# Mutating a nanobody against a RelE/StbE family toxin

The target was a type II toxin-antitoxin system mRNA interferase toxin of the RelE/StbE family, from Microcystis aeruginosa.

Target sequence: MQFSLILSARVTEQLNSLPLKTRDRYCKAFYLITSLGPEYRSLRTHRYHERGGKLWGSSASMSLRFYWYFQEKKTIVVVRLDSH

Starting nanobody, numbered sequentially along the chain: EVQLVESGGGLVQAGGSLRLSCAASGSTVFPFVRRWYRQAPGKQRELVASITFDGRIKYVDSVKGRFTISRDNAENTLYLQMNSLKPEDTAVYYCWDQILGVRIEDYWGQGTQVTVSS

Predicted complex (target, then binder):
Amino acid sequence: MQFSLILSARVTEQLNSLPLKTRDRYCKAFYLITSLGPEYRSLRTHRYHERGGKLWGSSASMSLRFYWYFQEKKTIVVVRLDSH
Amino acid sequence: EVQLVESGGGLVQAGGSLRLSCAASGSTVFPFVRRWYRQAPGKQRELVASITFDGRIKYVDSVKGRFTISRDNAENTLYLQMNSLKPEDTAVYYCWDQILGVRIEDYWGQGTQVTVSS
């Protein structure tokens, strides 16, 4: 693993409520981002601006994105899912 | 929190077969990497088989062609099909999961005994 991963409490709850197929797609993307890094091409990582700060956005599929920021010690903190 | 429970061990004659299972508890369980390890008396614990979330599989050379790792994602269960068993396969078998909960952590099962008699 090149990176550590933390899911916010909200993201954890969202994942538990998703259909199994959708949850697996996010989990695969989380495996890829931690093992290969956020620059891995299939993740389509881009800067994402919202009120309160700058995030990164990455894709689990064409319709599934997640938003995260860096913490110290190569840690990725996932704070939002967009599952539509 | 997360518990791993192995089953399917036992006593079997050389040339026989066993199927080990490892069930993971918890509705928030996302196994990134799942492995079987074994430990024979007086020896260090060794990797037997590994499967990643995206389905990449590795085996130790001594079990290639005889053992098959598989999983059922819907039931959060890992399997080890062991065929053509040999006395040197005698060991306690452990499942190991690298699991994403709030963070990535490693978990071990309690182990299941496999005994292969000649």
């Amino acid at each position: 693993m090149q990176f550590s991963l933390i899911l916010s409490a909200r993201v954890t709850e969202q994942l538990n409520s998703l259909p199994l197929k959708t949850r697996d797609r996010y989990c695969k993307a989380f495996y890829l981002i931690t093992s290969l890094g956020p620059e891995y091409r299939s993740l389509r990582t881009h800067r994402y601006h919202e009120r309160g700060g700058k995030l990164w956005g990455s894709s689990a599929s064409m319709s599934l994105r997640f938003y995260w920021y860096f913490q110290e010690k190569k840690t990725i903190v996932v704070v939002r899912l967009d599952s539509h | 929190e997360v518990q791993l429970v192995e089953s399917g061990g036992g006593l079997v004659q050389a040339g026989g077969s066993l199927r080990l299972s490892c069930a993971a508890s918890g509705s928030t369980v996302f196994p990134f990497v799942r492995r079987w390890y074994r430990q024979a008396p007086g020896k260090q614990r060794e990797l037997v088989a590994s499967i990643t979330f995206d389905g990449r599989i590795k085996y130790v050379d001594s079990v290639k062609g005889r053992f098959t790792i598989s999983r059922d994602n819907a039931e959060n269960t890992l399997y080890l099909q062991m065929n053509s068993l040999k006395p040197e396969d005698t060991a306690v078998y452990y499942c190991w999961d690298q699991i994403l909960g709030v963070r990535i952590e490693d978990y071990w099962g309690q182990g299941t005994q496999v005994t292969v008699s000649s």

All structures and binding effects here were computed, not measured, and could be mistaken.

## Mutant 1

The starting nanobody, the first reference, received asparagine in place of Ser27, aspartate in place of Phe30, methionine in place of Phe32 and arginine in place of Gln98. In CDR1, Ser27 had no steady contact, Phe30 touched target Cys27, and Phe32 met target Met1, Phe30 and Tyr31. Gln98, in CDR3, touched target Met1.

The mutant was predicted to be a severely compromised binder, with no reliable pose. Removing two aromatic rings may have cost too much nonpolar contact.

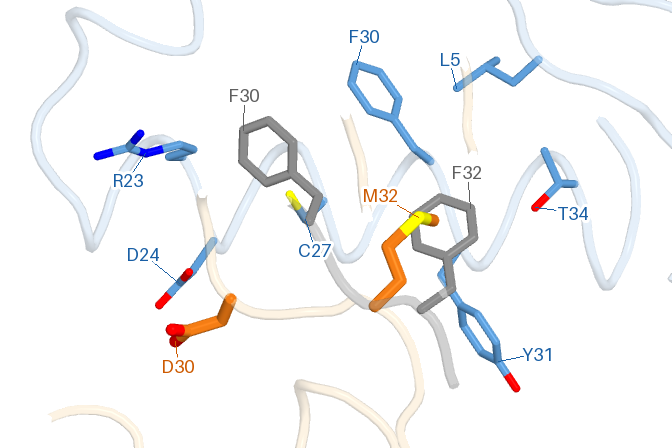
Methionine at binder position 32 and aspartate at 30 near target Cys27, Phe30 and Tyr31, with old side chains gray, new ones orange and target residues blue. Throughout, dashed lines are the polar contacts of just the one model drawn; the text goes by what most predictions agree on, which may be fewer bonds.

## Mutant 2

Isoleucine was put in place of Val29, a CDR1 residue without steady contacts, and arginine in place of Gln98, beside target Met1.

The predicted consequence was strengthened binding, and this became the reference. Ile29 grazed target Thr12 and Asn16, and Arg98 still met target Met1. Binder Phe32 lost its contact with that methionine, and binder Arg56 its hydrogen bond to target Tyr31. These contacts did not clearly explain the gain.

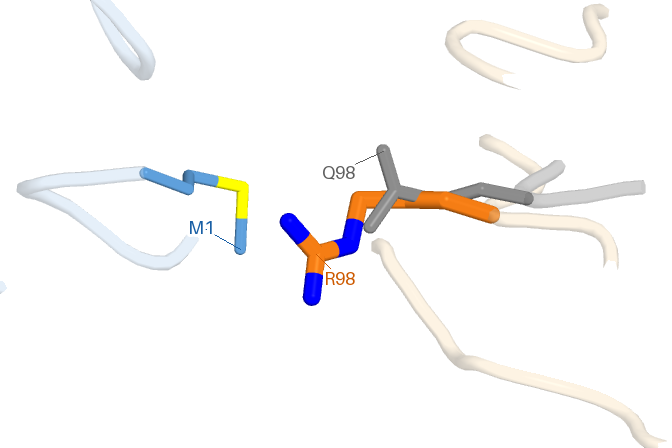
Arginine in place of binder Gln98, with target Met1.

## Mutant 3

Glycine stood in place of binder Phe30, which had rested on target Asp24 and Cys27.

There was reason to expect much weaker binding, and no dependable pose emerged. In this version of CDR1, the ring may have supplied needed packing or restrained the loop.

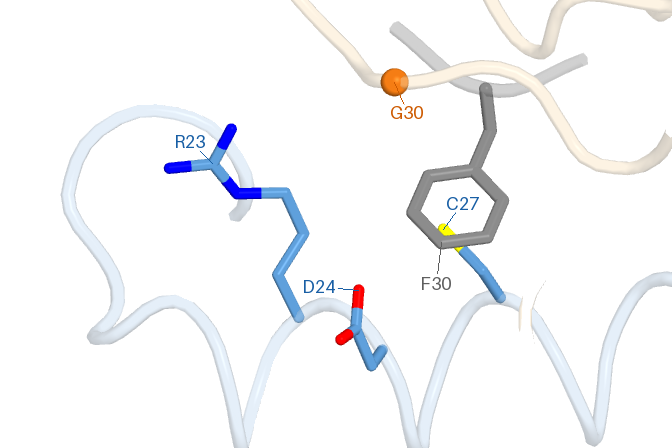
Glycine in place of binder Phe30, with target Arg23, Asp24 and Cys27.

## Mutant 4

This mutant had tyrosine in place of Phe53, a CDR2 residue against target Lys28, and valine in place of Leu100, a CDR3 residue against target Leu5 and Leu7.

Predicted affinity declined sharply, and the pose was uncertain. Valine may have been too short to reach the target leucines, or the tyrosine hydroxyl poorly accommodated.

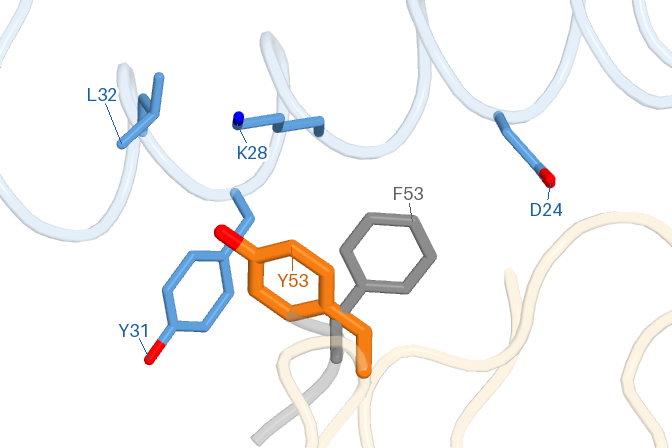
Tyrosine in place of binder Phe53, with target Asp24, Lys28 and Tyr31.

## Mutant 5

The only mutation was isoleucine in place of Phe53, the neighbor of target Lys28.

The mutant behaved in the model as an improved binder and became the reference. Ile53 settled against target Cys27 and Tyr31, binder Thr52 and Asp54 also reached that tyrosine, and binder Thr28 hydrogen-bonded to target Asn16. The smaller, branched side chain probably let CDR2 fit the target helix more closely.

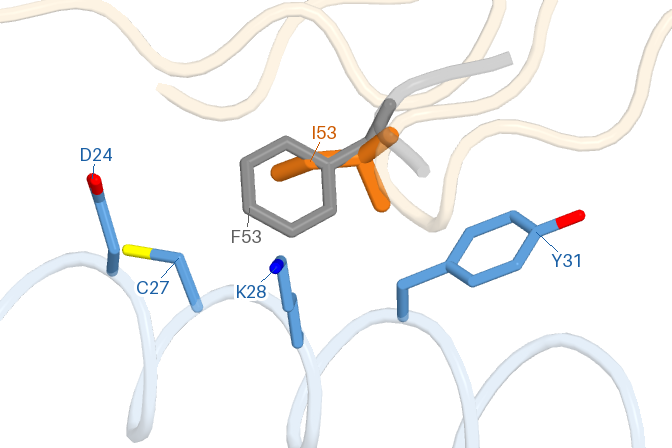
Isoleucine in place of binder Phe53, with target Cys27, Lys28 and Tyr31.

## Mutant 6

CDR2 received asparagine in place of Thr52, which touched target Tyr31, and lysine in place of Ile53, which touched target Cys27 and Tyr31. CDR3 received asparagine in place of Arg98, which grazed target Met1, and lysine in place of Arg103, which lay on target Ile6.

The computed consequence was greatly weakened binding, without a credible pose. One plausible cause was the positive charge at position 53, on a nonpolar patch near target Lys28.

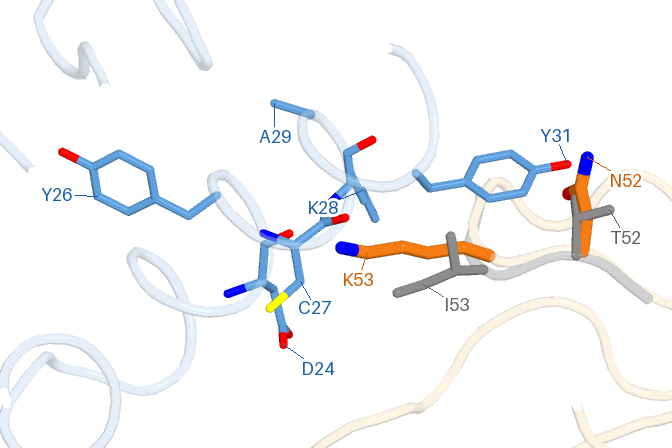
Lysine at binder position 53 and asparagine at 52, with target Cys27, Lys28 and Tyr31.

## Mutant 7

The mutations were isoleucine in place of Val33, lysine in place of Val102, and leucine in place of both Arg103 and Ile104. Val33 had grazed target Tyr31, and Val102 had a backbone hydrogen bond with target Leu7. Arg103 had touched target Ile6, and Ile104 target Met1, Leu5 and Thr34.

Binding was expected to be weaker. Ile33 pressed on target Tyr31, while positions 102 and 103 kept their partners. Leu104 lost target Met1 but added a backbone hydrogen bond with target Leu5. The contacts offered no clear cause.

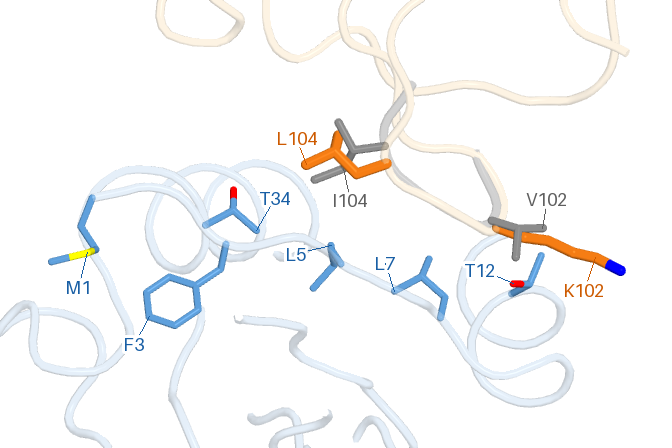
Leucine at binder position 104 and lysine at 102, with target Met1, Leu5, Leu7 and Thr34.

## Mutant 8

Glycine in place of binder Phe30, then against target Arg23 and Cys27, was paired with isoleucine in place of Val33, at the edge of target Tyr31.

Modelled affinity fell steeply. Gly30 had no steady partner, although Ile33 met target Tyr31 and binder Ile29 reached target Leu15 and Arg23. Binder Thr28, Asp54 and Ile104 lost target Asn16, Tyr31 and Met1, respectively. The new packing apparently did not compensate.

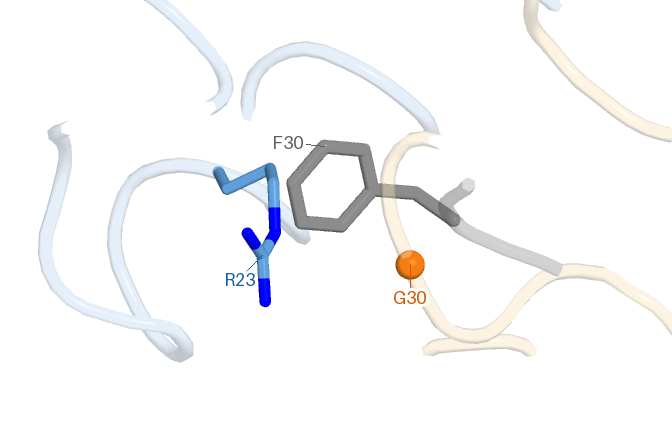
Glycine in place of binder Phe30, with target Arg23.

## Mutant 9

Glycine in place of binder Phe30 was combined with methionine in place of Thr52. The ring had touched target Arg23 and Cys27, and the threonine target Tyr31.

The mutant was predicted to be a far poorer binder, lacking a reliable pose. As in mutant 3, losing the ring may have been enough in this setting.

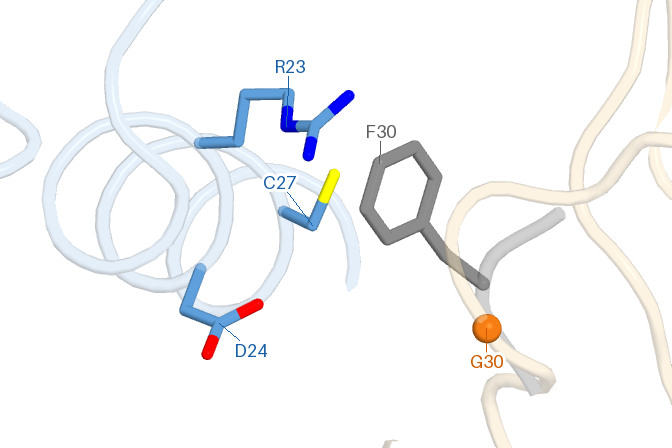
Glycine in place of binder Phe30, with target Arg23, Asp24 and Cys27.

## Mutant 10

This mutant carried glycine in place of Thr52, alanine in place of Val102, and leucine in place of both Ile53 and Ile104. Thr52 and Ile53 had shared target Tyr31, with Ile53 also on target Cys27. Val102 had hydrogen-bonded to the backbone of target Leu7, and Ile104 had touched target Met1, Leu5 and Thr34.

The predicted consequence was roughly preserved binding, and the reference stayed. Leu53 held target Tyr31, which Gly52 only grazed, and binder Thr28 lost its bond to target Asn16. Ala102 kept its backbone bond, and Leu104 added one with target Leu5. Such bonds need no particular side chain, which may explain the tolerance at 102.

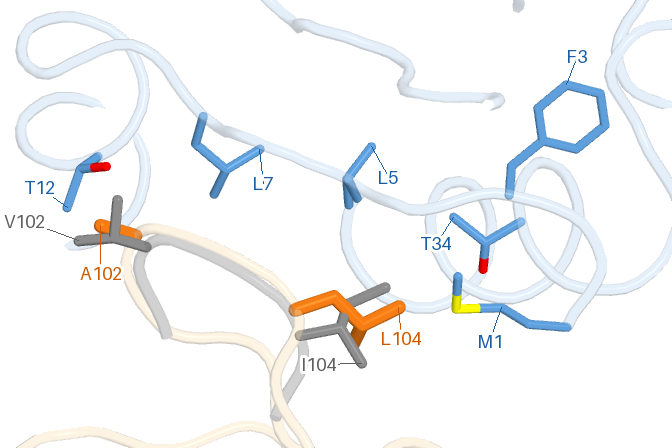
Leucine at binder position 104 and alanine at 102, with target Leu5, Leu7 and Thr34.

## Mutant 11

Serine was put in place of binder Phe30, which touched target Arg23 and Cys27, and phenylalanine in place of Ile53, which touched target Cys27 and Tyr31.

There was reason to expect far weaker binding, and no pose was convincing. Reversing the favorable mutation of mutant 5 probably compounded the loss of CDR1 packing.

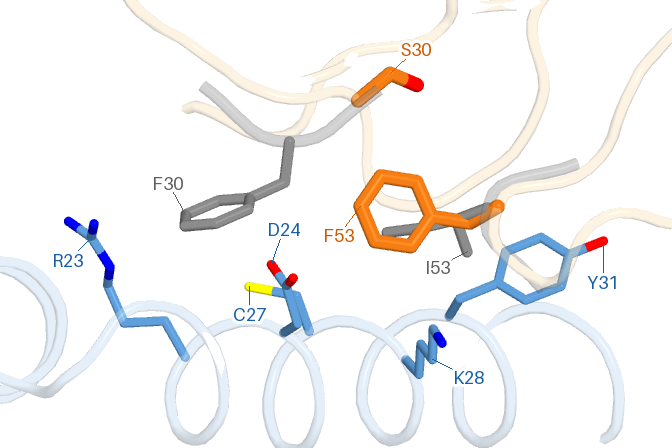
Phenylalanine at binder position 53 and serine at 30, with target Arg23, Cys27 and Tyr31.

## Mutant 12

The nanobody received glycine in place of Phe30, tyrosine in place of Pro31, asparagine in place of Arg56 and arginine in place of Glu105. Only Phe30 had steady contacts, with target Arg23 and Cys27.

Predicted affinity improved greatly, making this the reference. Gly30 grazed target Cys27, and the other new residues had no steady partners. Binder Ile29 gained target Leu15 and Arg23, while binder Thr28 lost target Asn16 and Asp54 lost target Tyr31.

Mutant 8 had shown similar shifts, so contacts alone did not explain the gain. Removing the neighboring proline may have let a glycine-containing loop adopt a better shape, or the charge changes may have helped; neither was tested alone.

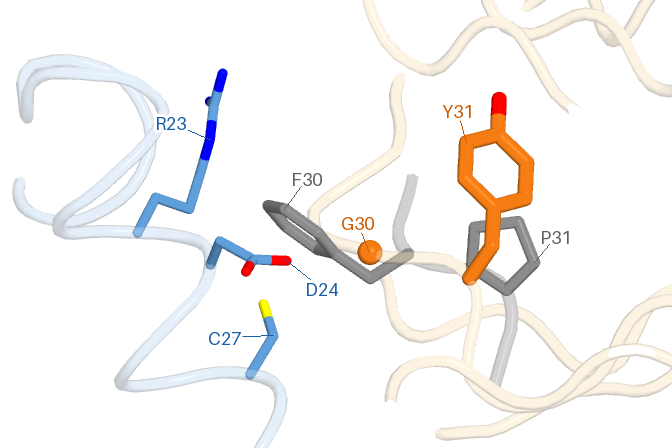
Glycine at binder position 30 and tyrosine at 31, with target Arg23, Asp24 and Cys27.

## Mutant 13

Serine stood in place of Phe32, which lay on target Phe30 and Tyr31, and glutamate in place of Leu100, which lay on target Leu5, Leu7 and Phe30.

The mutant behaved computationally as a badly compromised binder, with no dependable pose. Both mutations put polar groups against a hydrophobic surface, where shedding water would probably be costly.

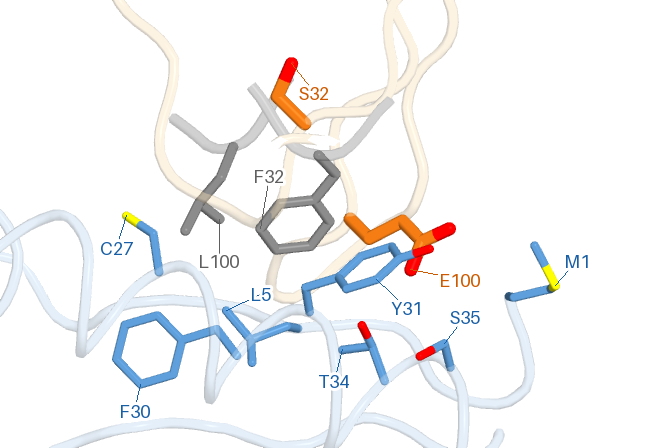
Glutamate at binder position 100 and serine at 32, with target Leu5, Phe30 and Tyr31.

## Mutant 14

CDR1 received serine in place of Thr28 and lysine in place of Gly30. The old residues had only brushed target Asn16 and Cys27, respectively.

The modelled consequence was weakened binding. Lys30 formed a salt bridge with target Asp24 and touched target Cys27, but Ser28 had no steady partner and binder Leu100 lost target Phe30. An exposed salt bridge may have been worth less than the hydrophobic packing lost.

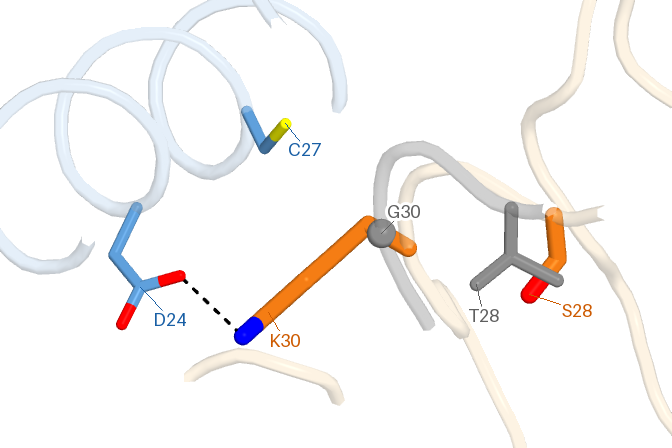
Lysine at binder position 30 and serine at 28, with target Asp24 and Cys27.

## Mutant 15

The mutations were threonine in place of Ile29, leucine in place of Thr52, and tryptophan in place of both Phe32 and Ile53. Ile29 had touched target Leu15 and Arg23. The other three had surrounded target Tyr31, with Phe32 also on target Phe30 and Ile53 on target Cys27 and Lys28.

Much weaker binding was expected, and the pose was unresolved. Three larger side chains may have overcrowded the target helix, while threonine offered less nonpolar surface.

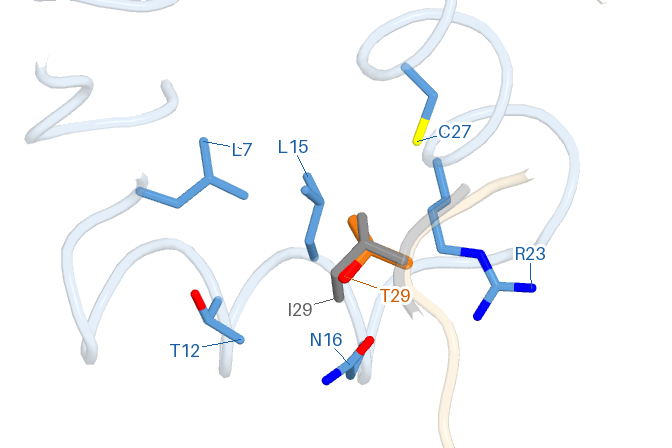
Threonine in place of binder Ile29, with target Leu15, Asn16 and Arg23.

## Mutant 16

Valine was put in place of Ile29, which touched target Leu15 and Arg23, and phenylalanine in place of Leu100, which touched target Leu5, Leu7 and Phe30.

Computed affinity declined substantially. Val29 met target Cys27 instead of its former partners, whereas Phe100 kept all of leucine's. Shorter reach at 29 or excess bulk at 100 could have been responsible.

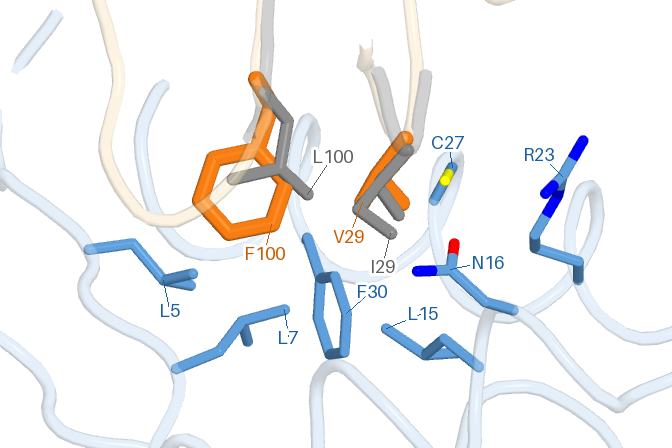
Valine at binder position 29 and phenylalanine at 100, with target Leu5, Leu7, Leu15, Cys27 and Phe30.

## Mutant 17

This mutant had valine in place of Ile53, which lay on target Cys27, Lys28 and Tyr31, and leucine in place of Arg103, which lay on target Ile6.

It was predicted to be a poorer binder. Val53 lost target Cys27 and Leu103 kept target Ile6, while binder Asp54 gained target Tyr31 and Leu100 gained target Cys27. Valine may have underfilled its site, although Leu103 had also appeared in the unfavorable mutant 7.

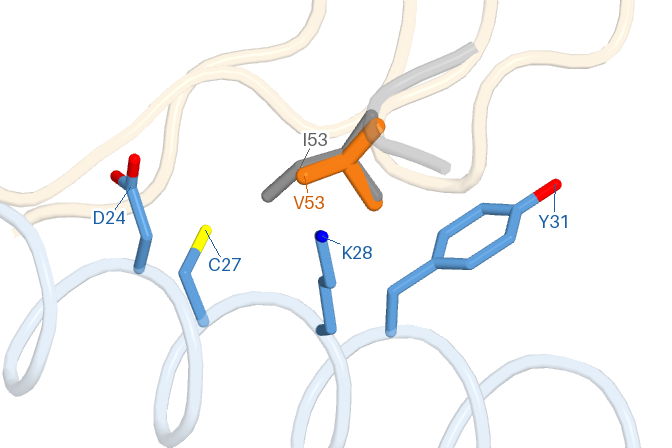
Valine in place of binder Ile53, with target Cys27, Lys28 and Tyr31.

## Mutant 18

The nanobody received lysine in place of Gly30, isoleucine in place of both Arg98 and Val102, and asparagine in place of Leu100. Gly30 and Arg98 had grazed target Cys27 and Met1, respectively. Leu100 had touched target Leu5, Leu7 and Phe30, and Val102 had a backbone bond with target Leu7.

The predicted consequence was severely weakened binding, with no trustworthy pose. A polar amide in the hydrophobic site at 100 was a likely contributor.

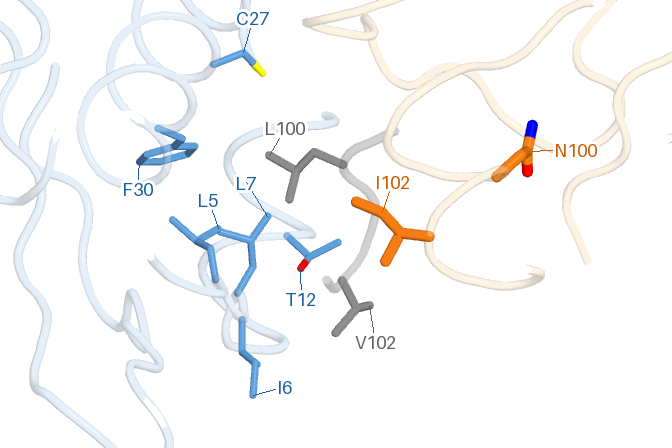
Isoleucine at binder position 102 and asparagine at 100, with target Leu5, Leu7 and Phe30.

## Mutant 19

CDR2 received isoleucine in place of Thr52 and valine in place of Ile53; both had touched target Tyr31, and Ile53 also target Cys27 and Lys28. CDR3 received phenylalanine in place of Leu100, on target Leu5, Leu7 and Phe30, and threonine in place of Arg103, on target Ile6.

There was reason to expect much weaker binding. Positions 52, 53 and 100 kept their partners, and binder Asp54 gained target Lys28, but Thr103 only brushed target Leu5 and Ile6. As in mutant 16, Phe100 may have reached the same residues with a poorer fit.

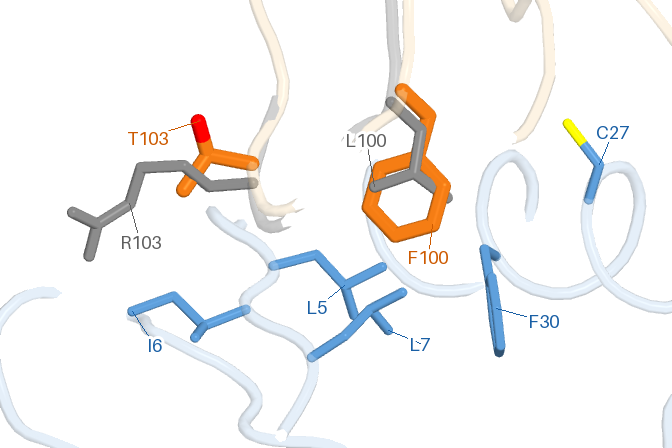
Phenylalanine at binder position 100 and threonine at 103, with target Leu5, Ile6, Leu7 and Phe30.

## What the predictions favored

Mutant 12 was the best design, with a confidently modelled interface and far stronger predicted binding than the start. It carried Ile29, Gly30, Tyr31, Ile53, Asn56, Arg98 and Arg105.

Final sequence: EVQLVESGGGLVQAGGSLRLSCAASGSTIGYFVRRWYRQAPGKQRELVASITIDGNIKYVDSVKGRFTISRDNAENTLYLQMNSLKPEDTAVYYCWDRILGVRIRDYWGQGTQVTVSS

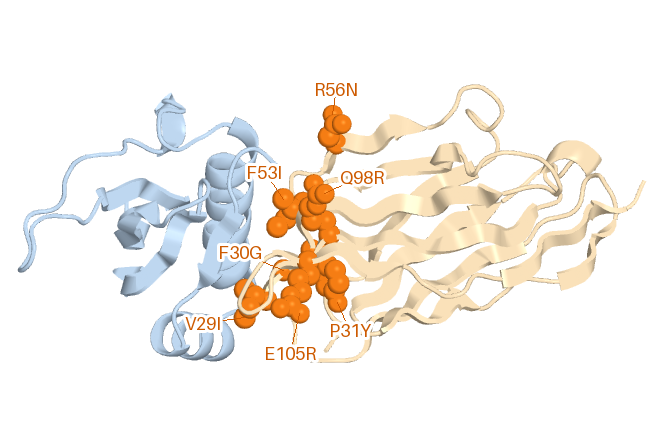
The final complex, with the target pale blue, the binder pale orange and side chains differing from the start as orange spheres.

The predictions favored closely fitted hydrophobic side chains. On the target's helical surface, these were isoleucine at binder position 29 against target Leu15 and Arg23, phenylalanine at 32 against target Phe30 and Tyr31, and isoleucine at 53 against target Cys27, Lys28 and Tyr31. A small residue at 52 flanked that tyrosine.

Along the target strand, they favored leucine at 100 against target Leu5, Leu7 and Phe30, and a backbone hydrogen bond from 102 to target Leu7. Arg103 covered target Ile6, and an aliphatic residue at 104 covered target Leu5 and Thr34.

They disfavored polar residues at 32, 53 and 100, aromatic rings at 53 and 100, and shorter side chains at 29 and 100, although most of this evidence came from combined mutations. Glycine at 30 was favored only together with binder Tyr31, Asn56 and Arg105, and was otherwise a mutation to avoid.